How can a small helical protein cover a surface that is partly oily and partly charged? The target, a STAS/SEC14 domain-containing protein from Gammaproteobacteria, presents tryptophans, leucines and a phenylalanine beside acidic side chains and loop backbone. A partner must shield the nonpolar groups from water without stranding the polar ones. All structures and outcomes here are computed, and none has been checked by experiment.

Target sequence: MAIEFGLEEASNIFLINVSKKLGIEELIHAQGKCESTIKAVGNIKILIVLSDFQGWEKAQGWEDISFAEKNDAYIDKIAIVGDKERWEDLIHAFTTKGLRPVPIEFFGETEISAARGWLVDGDKDKDATKY

Starting binder, with 65 residues and three helices: NLVKKLKELHELIKKSKDPKLKKVIKELKQLVVDIASDGGDEEKIDEKFEKLMKIVEKFQKEKFQ

A model of the two together, with the target as the first chain:
Amino acid sequence: MAIEFGLEEASNIFLINVSKKLGIEELIHAQGKCESTIKAVGNIKILIVLSDFQGWEKAQGWEDISFAEKNDAYIDKIAIVGDKERWEDLIHAFTTKGLRPVPIEFFGETEISAARGWLVDGDKDKDATKY
Amino acid sequence: NLVKKLKELHELIKKSKDPKLKKVIKELKQLVVDIASDGGDEEKIDEKFEKLMKIVEKFQKEKFQ
Repeated sequence: MAIEFGLEEASNIFLINVSKKLGIEELIHAQGKCESTIKAVGNIKILIVLSDFQGWEKAQGWEDISFAEKNDAYIDKIAIVGDKERWEDLIHAFTTKGLRPVPIEFFGETEISAARGWLVDGDKDKDATKY
Repeated sequence: NLVKKLKELHELIKKSKDPKLKKVIKELKQLVVDIASDGGDEEKIDEKFEKLMKIVEKFQKEKFQ
């Protein structure tokens, strides 16, 4: 299996682990689970970890943007962790960074702690308003 | 190289900020897969870049007129 996912409930981080090649049916399945999670817990953050990432399998449907159009209002931030020199530019184009309201940032393979910190940085504002 | 052209197209679309470019945005995503999946036909990929760049530039000119 090239993709694994789950919710970290303490922080509402939807974690997606991608290994080797990403297949279109695997992406669609993860997107469906992500939608179910949003319905269950409200707004989420997304953390994508690329492990030995080798790109995308040949398929139709990679150009689809309907998941983002439907769900971006419920996604606070997206962080991607992977080989920055090889994949950052391709991943930013694939995720359409800057063309969606969701902040999207890429972190190097040794920077997963920084990625997690960046994902939850906005939560201080919510806590401050709870006075 | 193709990644550099991908970045240029991506930046041009971002500068336009025109929601009417939805088809171009979808084509950007397909170009990523094409570049990453194989050594592909670089000439056909380059032709696609030039076509899309012209489309985005045309929308920018129409927006300012």

Every change is made in the binder, and target residues are identified as such. Each mutant is built on and compared with the baseline, the best design so far.

## Mutant 1

What do Ile13→Leu and Val32→Ala do? Ile13, in the first helix, rests on target Leu99. Val32, in the second, meets target Trp56, Leu90, Ala93 and Phe94.

Result: The pair is predicted to improve binding, and both changes enter the baseline. Leu13 stays on target Leu99, while Ala32 keeps only target Leu90 and Phe94. A smaller side chain may seat the helix more comfortably, and both new residues favor helices, but neither change is tested alone.

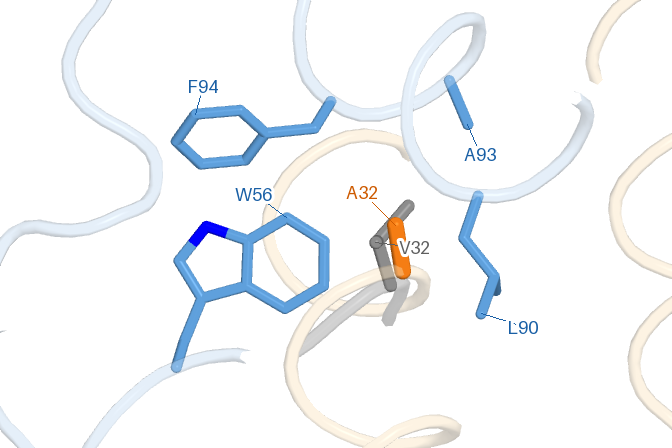
Val32→Ala beside target Trp56, Leu90, Ala93 and Phe94, with the old side chain gray, the new one orange and the target's residues blue. The close-ups each come from a single predicted structure, whose polar contacts are dashed; the text follows the consensus of the predictions, so the two can differ.

## Mutant 2

How do Leu13→Gln and Val33→Ala fare? Leu13 touches target Leu99, and Val33 lies against target Trp56, Trp62 and Phe94.

Result: This mutant ranks far worse. Gln13 still reaches target Leu99, but Ala33 loses target Phe94. Binder Gln30 gains hydrogen bonds to the backbone of target Ala59 and Trp62, while binder Lys29 loses its bond to target Asp64. Weaker nonpolar packing at either changed position could explain the drop.

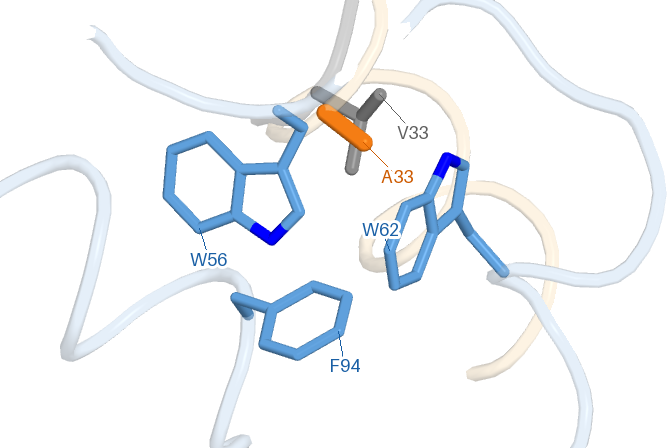
Val33→Ala with target Trp56, Trp62 and Phe94.

## Mutant 3

What follows from Lys14→Ile, Ile25→Val and Lys29→Met? Lys14 touches target Gly98 and Leu99, and Ile25 touches target Thr96 and Leu99. Lys29 lies along target Glu63, Ile65, Phe94 and Thr96, hydrogen-bonding to the backbone of target Asp64 and Phe94.

Result: The prediction is about level, so the baseline stays. All three keep their packing partners, though Met29 cannot make lysine's hydrogen bonds and binder His10 slips off target Leu99. Gains and losses may cancel.

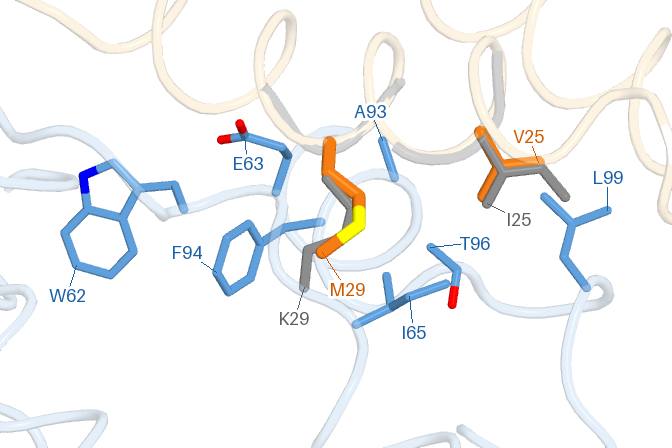
Lys29→Met and Ile25→Val near target Glu63, Ile65, Phe94, Thr96 and Leu99.

## Mutant 4

What happens with Lys26→Pro and Gln30→His in the second helix? Lys26 contacts target Glu63 and Ile65, while Gln30 only grazes target Trp62 and Glu63.

Result: The mutant comes out behind in the prediction. Pro26 keeps the same neighbors and His30 settles against target Glu63, but binder Lys22 loses target Ile65. Proline may strain the helix, and it removes a positive charge beside an acidic residue.

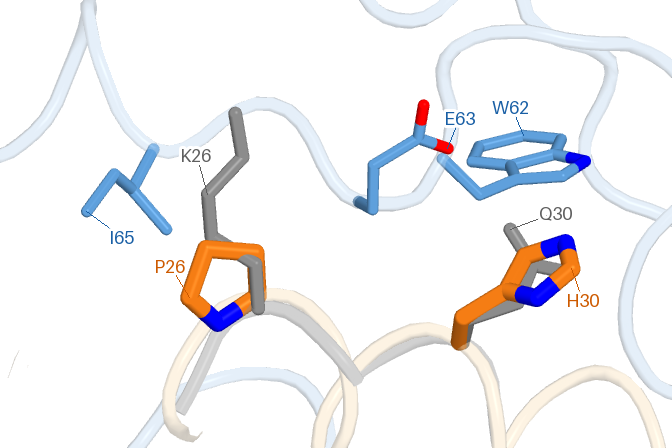
Lys26→Pro and Gln30→His with target Trp62, Glu63 and Ile65.

## Mutant 5

Where do Lys5→Glu, Lys29→Met and Phe49→Ile lead? Lys5 and Phe49, in the first and third helices, have no lasting target contact. Lys29 packs on target Glu63, Ile65, Phe94 and Thr96 and bonds to nearby backbone.

Result: The predicted effect is positive, and all three changes join the baseline. Met29 keeps the packing without the hydrogen bonds, Glu5 and Ile49 stay off the target, and binder Leu6 loses target Leu90. Methionine may spare the cost of burying a charge. Yet it also appears in the neutral mutant 3, so the other changes may contribute through the binder's own fold.

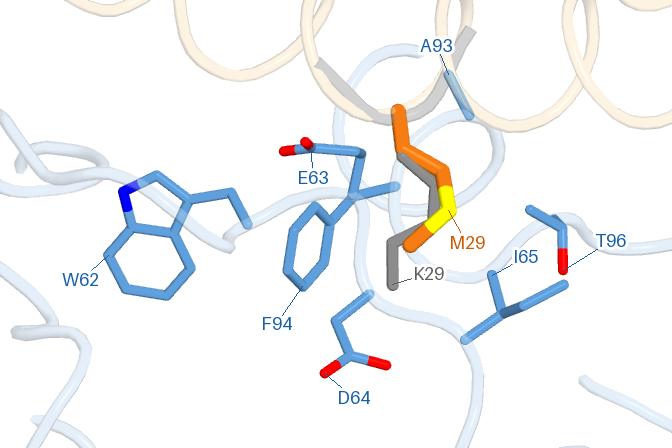
Lys29→Met among target Glu63, Asp64, Ile65, Phe94 and Thr96.

## Mutant 6

What is the effect of Ile25→Val with Lys54→Arg? Ile25 sits on target Thr96 and Leu99, and Lys54, in the third helix, is off the interface.

Result: The ranking hardly moves, and neither change is kept. Val25 holds the same partners and Arg54 finds none. As in mutant 3, a slightly shorter nonpolar branch seems sufficient at 25.

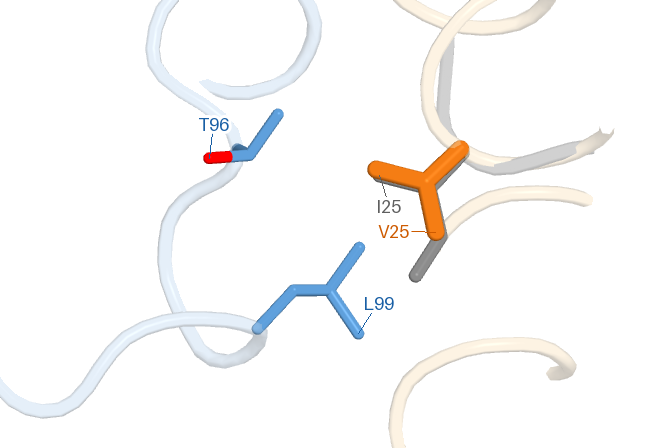
Ile25→Val against target Thr96 and Leu99.

## Mutant 7

How does the model judge Lys7→Leu, Ile25→Thr and Ile35→Tyr? Lys7 forms a salt bridge with target Asp89, Ile25 touches target Thr96 and Leu99, and Ile35 meets target Leu90.

Result: Together they are predicted to impair binding. Leu7 loses the salt bridge and barely reaches target Asp89. Thr25 and Tyr35 keep their partners, while binder His10 loses target Leu99. Threonine is shaped like the tolerated valine, so its hydroxyl may suit this nonpolar spot poorly, although any of the changes could be responsible.

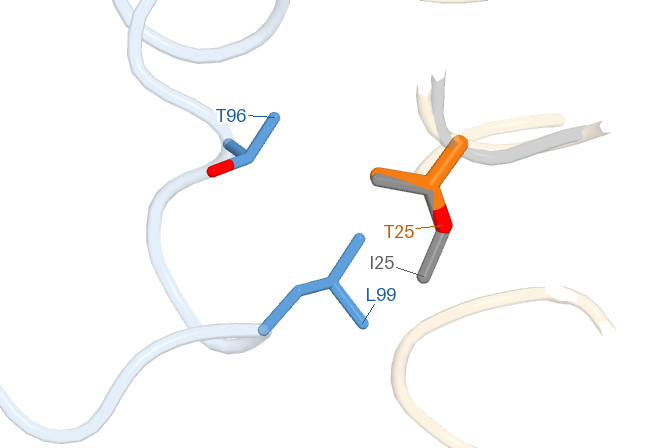
Ile25→Thr against target Thr96 and Leu99.

## Mutant 8

What comes of Ser37→Gln and Lys61→Ala? Neither Ser37, in a loop, nor Lys61, in the third helix, steadily touches the target.

Result: Predicted binding is essentially unchanged, and the baseline stands. Gln37 adds a hydrogen bond to the backbone of target Trp56, while Ala61 makes no contact. An exposed bond may gain little over bonding to water.

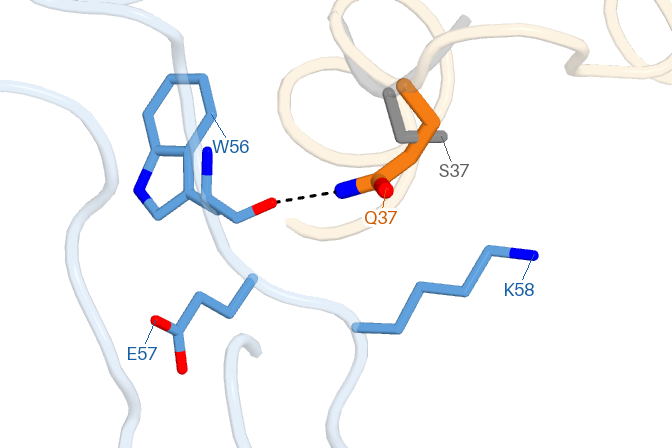
Ser37→Gln near target Trp56, Glu57 and Lys58.

## Mutant 9

What about Lys14→Ile and Phe59→Val? Lys14 leans on target Gly98 and Leu99, whereas Phe59, in the third helix, has no regular target partner.

Result: This mutant ranks about the same and is set aside. Ile14 keeps both contacts, and Val59 stays clear. The target loop probably needs only the carbon portion of the side chain at 14.

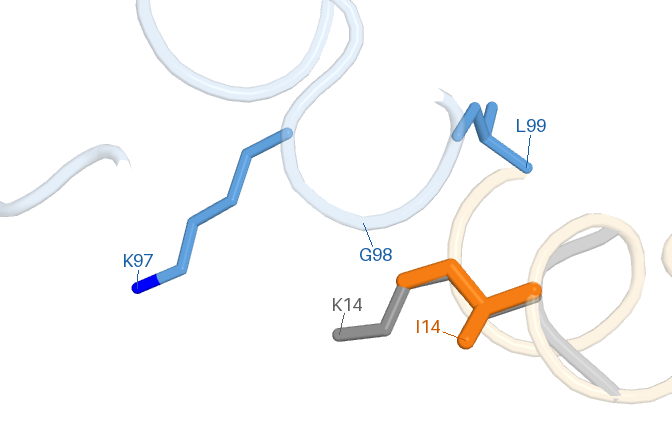
Lys14→Ile beside target Lys97, Gly98 and Leu99.

## Mutant 10

How do Lys7→Asn and Gly39→Gln compare with the baseline? Lys7 pairs with the charge of target Asp89, and Gly39 lies in a loop off the interface.

Result: The model sees little difference, so neither is adopted. Asn7 hydrogen-bonds to target Asp89, and Gln39 gains no contact. A neutral donor can apparently stand in for the salt bridge.

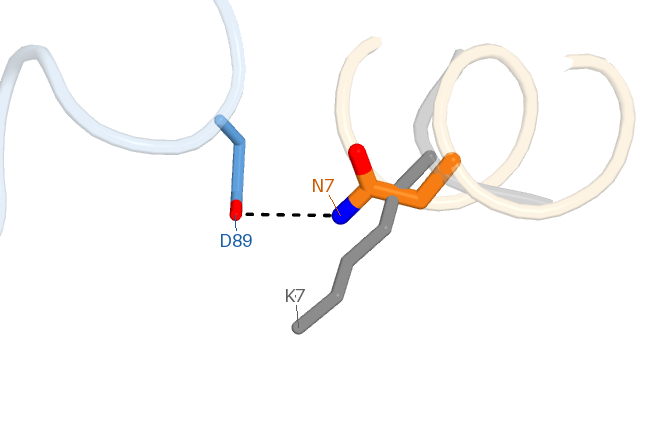
Lys7→Asn facing target Asp89.

## Mutant 11

What do His10→Gln, Ala32→Met and Gly39→Tyr bring? His10 nestles against target His92, Lys97 and Leu99, hydrogen-bonding to the Lys97 backbone. Ala32 touches target Leu90 and Phe94, and Gly39 has no steady partner.

Result: The mutant is much less likely to bind, by the model. No reliable pose emerges, so new contacts cannot be read. Loss of histidine's fit and crowding at 32 are both plausible causes.

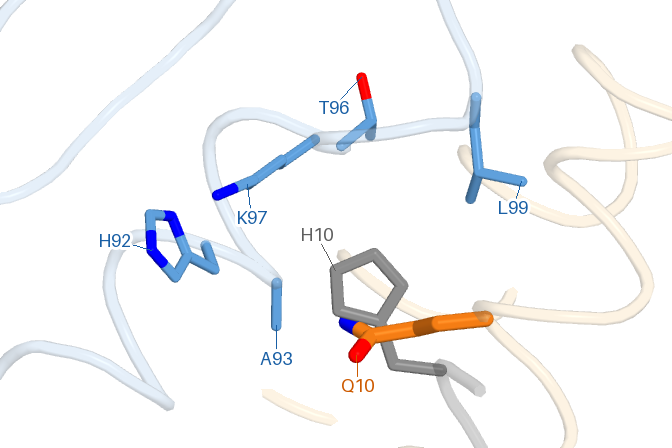
His10→Gln, laid onto the baseline's pose, near target His92, Ala93, Thr96, Lys97 and Leu99.

## Mutant 12

What happens with Ile25→Tyr and Lys26→Tyr? Ile25 contacts target Thr96 and Leu99, and Lys26 contacts target Glu63 and Ile65.

Result: The predicted effect is strongly negative. Tyr25 adds target Gly98, and Tyr26 loses target Glu63. Binder Lys22 now reaches target Leu99, but binder His10, Leu13 and Lys14 all lose it. The added bulk may wedge the first helix away from this loop.

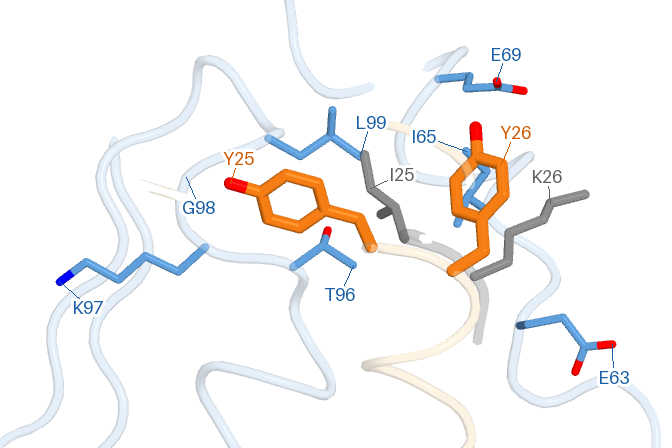
Ile25→Tyr and Lys26→Tyr with target Glu63, Ile65, Thr96, Gly98 and Leu99.

## Mutant 13

How do His10→Phe, Ala32→Gln and Ala36→Pro fare? His10 bonds to the backbone of target Lys97, Ala32 faces target Leu90 and Phe94, and Ala36 touches target Trp56 and Trp87.

Result: They fall far behind in the prediction, and the model cannot place the binder with confidence. Phenylalanine cannot supply histidine's hydrogen bond, glutamine brings polar bulk to an oily patch, and proline may distort the helix. Their shares cannot be separated.

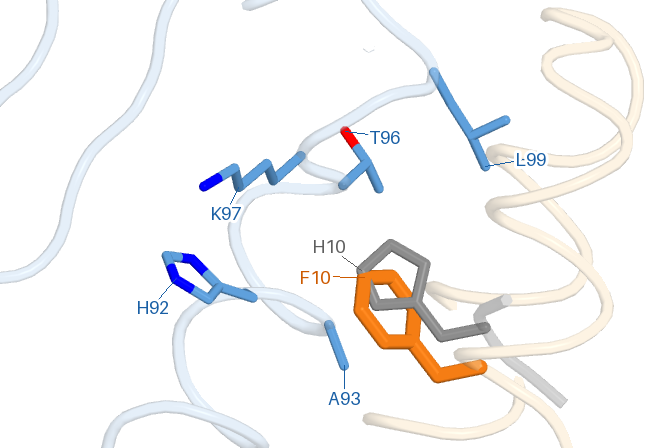
His10→Phe near target His92, Ala93, Thr96, Lys97 and Leu99.

## Mutant 14

What follows from Ala36→Gly and Gly40→Lys? Ala36 ends the second helix against target Trp56 and Trp87, while Gly40 is in a loop without steady target contact.

Result: The predicted effect is roughly neutral, and the baseline remains. Gly36 only brushes the tryptophans and their neighbors, Lys40 stays free, and binder Ala32 gains target Ala93. Slight resettling may offset the missing methyl group.

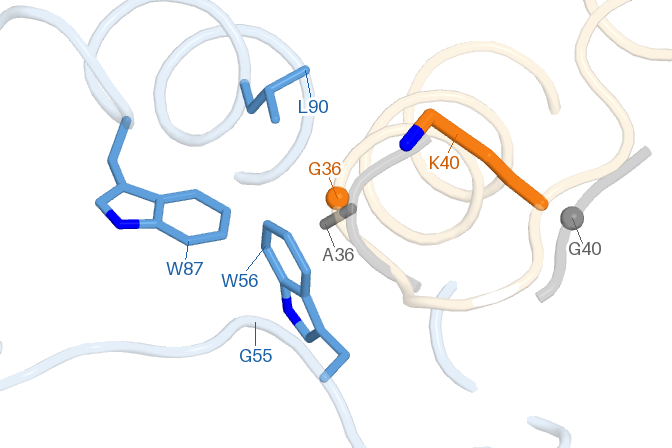
Ala36→Gly and Gly40→Lys with target Gly55, Trp56, Trp87 and Leu90.

## Mutant 15

What do Leu13→Met and Leu28→Gly do? Leu13 rests on target Leu99, and Leu28, midway along the second helix, covers target Ala93.

Result: The mutant ranks worse. Met13 keeps its partner, but Gly28 scarcely reaches target Ala93, and binder His10 shifts its packing from target Lys97 to Thr96. Glycine probably leaves a gap and loosens the helix, though methionine may contribute.

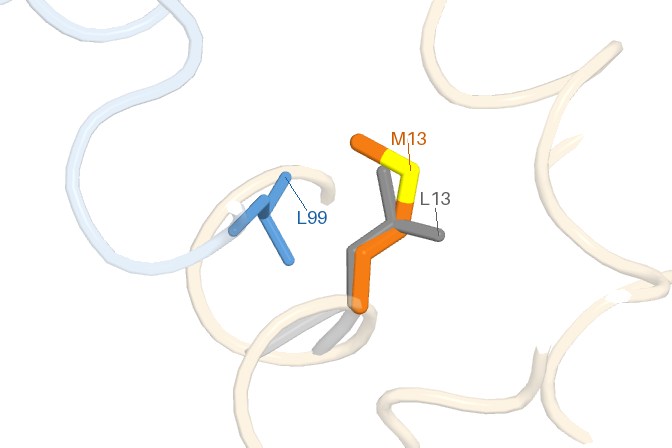
Leu13→Met against target Leu99.

## Mutant 16

Where do Lys7→Arg, His10→Asn and Ala32→Met lead? Lys7 pairs with target Asp89, His10 meets target His92, Lys97 and Leu99, and Ala32 meets target Leu90 and Phe94.

Result: They are predicted to impair binding severely, leaving no dependable pose. Arginine preserves the charge, so suspicion falls more on positions 10 and 32. As in mutants 11 and 13, those two change together.

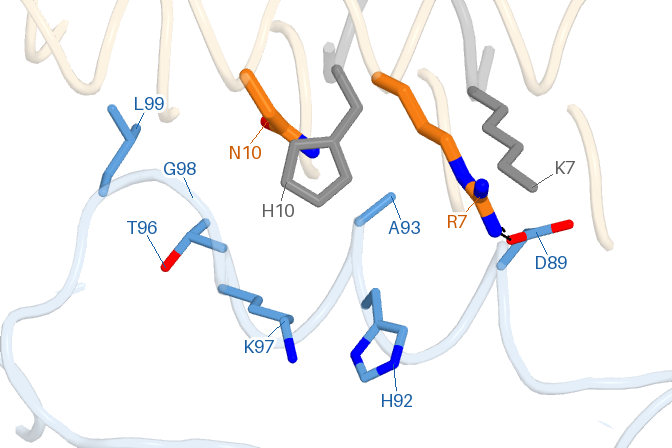
His10→Asn and Lys7→Arg near target Asp89, His92, Lys97 and Leu99.

## Mutant 17

How does the model judge Val3→Phe and Val33→Tyr? Val3, early in the first helix, touches target Asp89 and Leu90. Val33 sits among target Trp56, Trp62 and Phe94.

Result: This pair ranks much worse. Phe3 keeps only target Leu90, Tyr33 exchanges target Phe94 for Lys58, and binder Lys7 loses its salt bridge. The rings may be too large. Both alanine and tyrosine at 33 lose target Phe94, suggesting that valine's size fits.

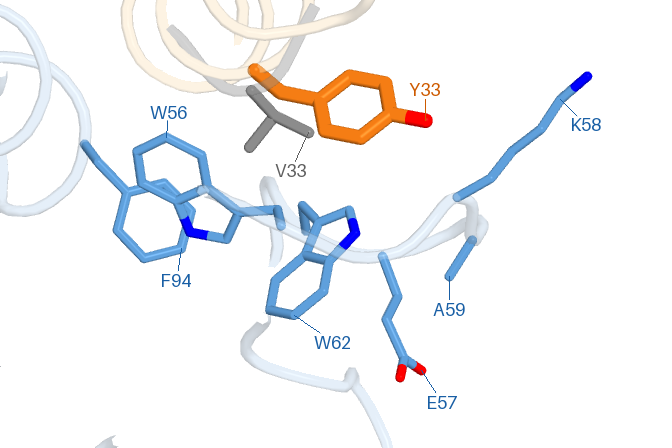
Val33→Tyr with target Trp56, Lys58, Trp62 and Phe94.

## Mutant 18

What comes of His10→Asp and Ile25→Leu? His10 packs on target His92, Lys97 and Leu99 and bonds to the Lys97 backbone. Ile25 touches target Thr96 and Leu99.

Result: By the model, binding becomes far less likely. Asp10 makes only glancing contact with target His92 and Ala93, while Leu25 keeps its partners. Binder Lys14 now bonds to the backbone of target Lys97. With Ala32 intact, this points more directly to histidine's packing and hydrogen bond, although leucine's different shape could also matter.

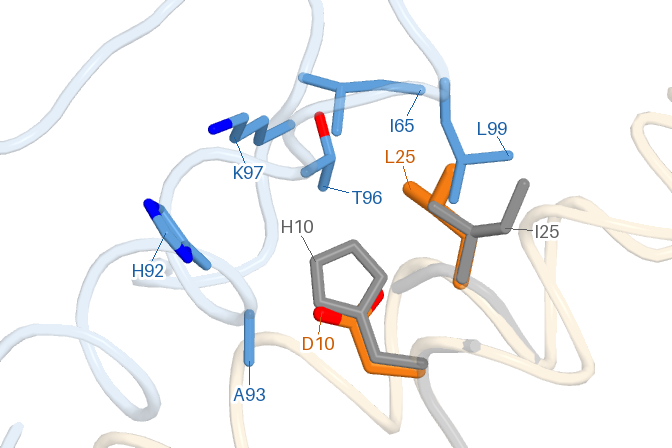
His10→Asp and Ile25→Leu near target His92, Ala93, Thr96, Lys97 and Leu99.

## The final design

Mutant 5 is the best overall, carrying Lys5→Glu, Ile13→Leu, Lys29→Met, Val32→Ala and Phe49→Ile. It ranks better than the start, and its interface is predicted with confidence.

Final sequence: NLVKELKELHELLKKSKDPKLKKVIKELMQLAVDIASDGGDEEKIDEKIEKLMKIVEKFQKEKFQ

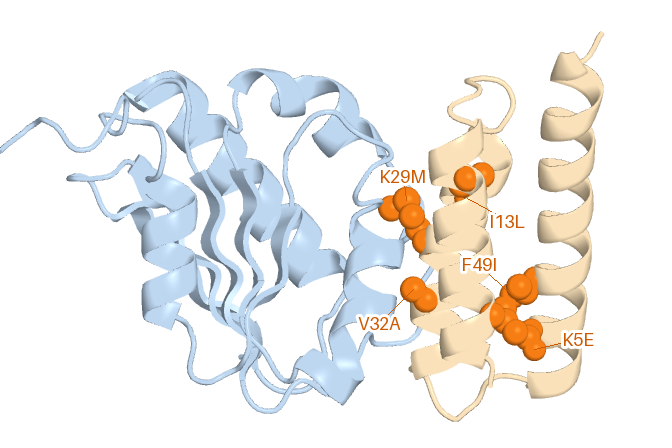
The final complex, with the target pale blue, the binder pale orange and side chains that differ from the start as orange spheres.

## What this target wants

The predictions favor two helices presenting closely fitted side chains, although grouped changes leave individual roles uncertain. At the target loop around Lys97 and Leu99, they favor binder His10 for packing and a backbone hydrogen bond, Leu13 for nonpolar cover, and isoleucine or valine at 25. Across the target's tryptophans, Leu90, Ala93 and Phe94, they favor binder Leu28, Met29, a small Ala32 and a medium-sized Val33, with alanine or glycine at 36.

The edges allow more freedom: lysine or asparagine at binder position 7 serves target Asp89, and lysine or isoleucine suits position 14. The predictions argue against replacing His10, placing long side chains at 32, forcing aromatic rings into 3, 25, 26 or 33, adding polar groups at 13 or 25, and putting proline or glycine in the middle of the second helix.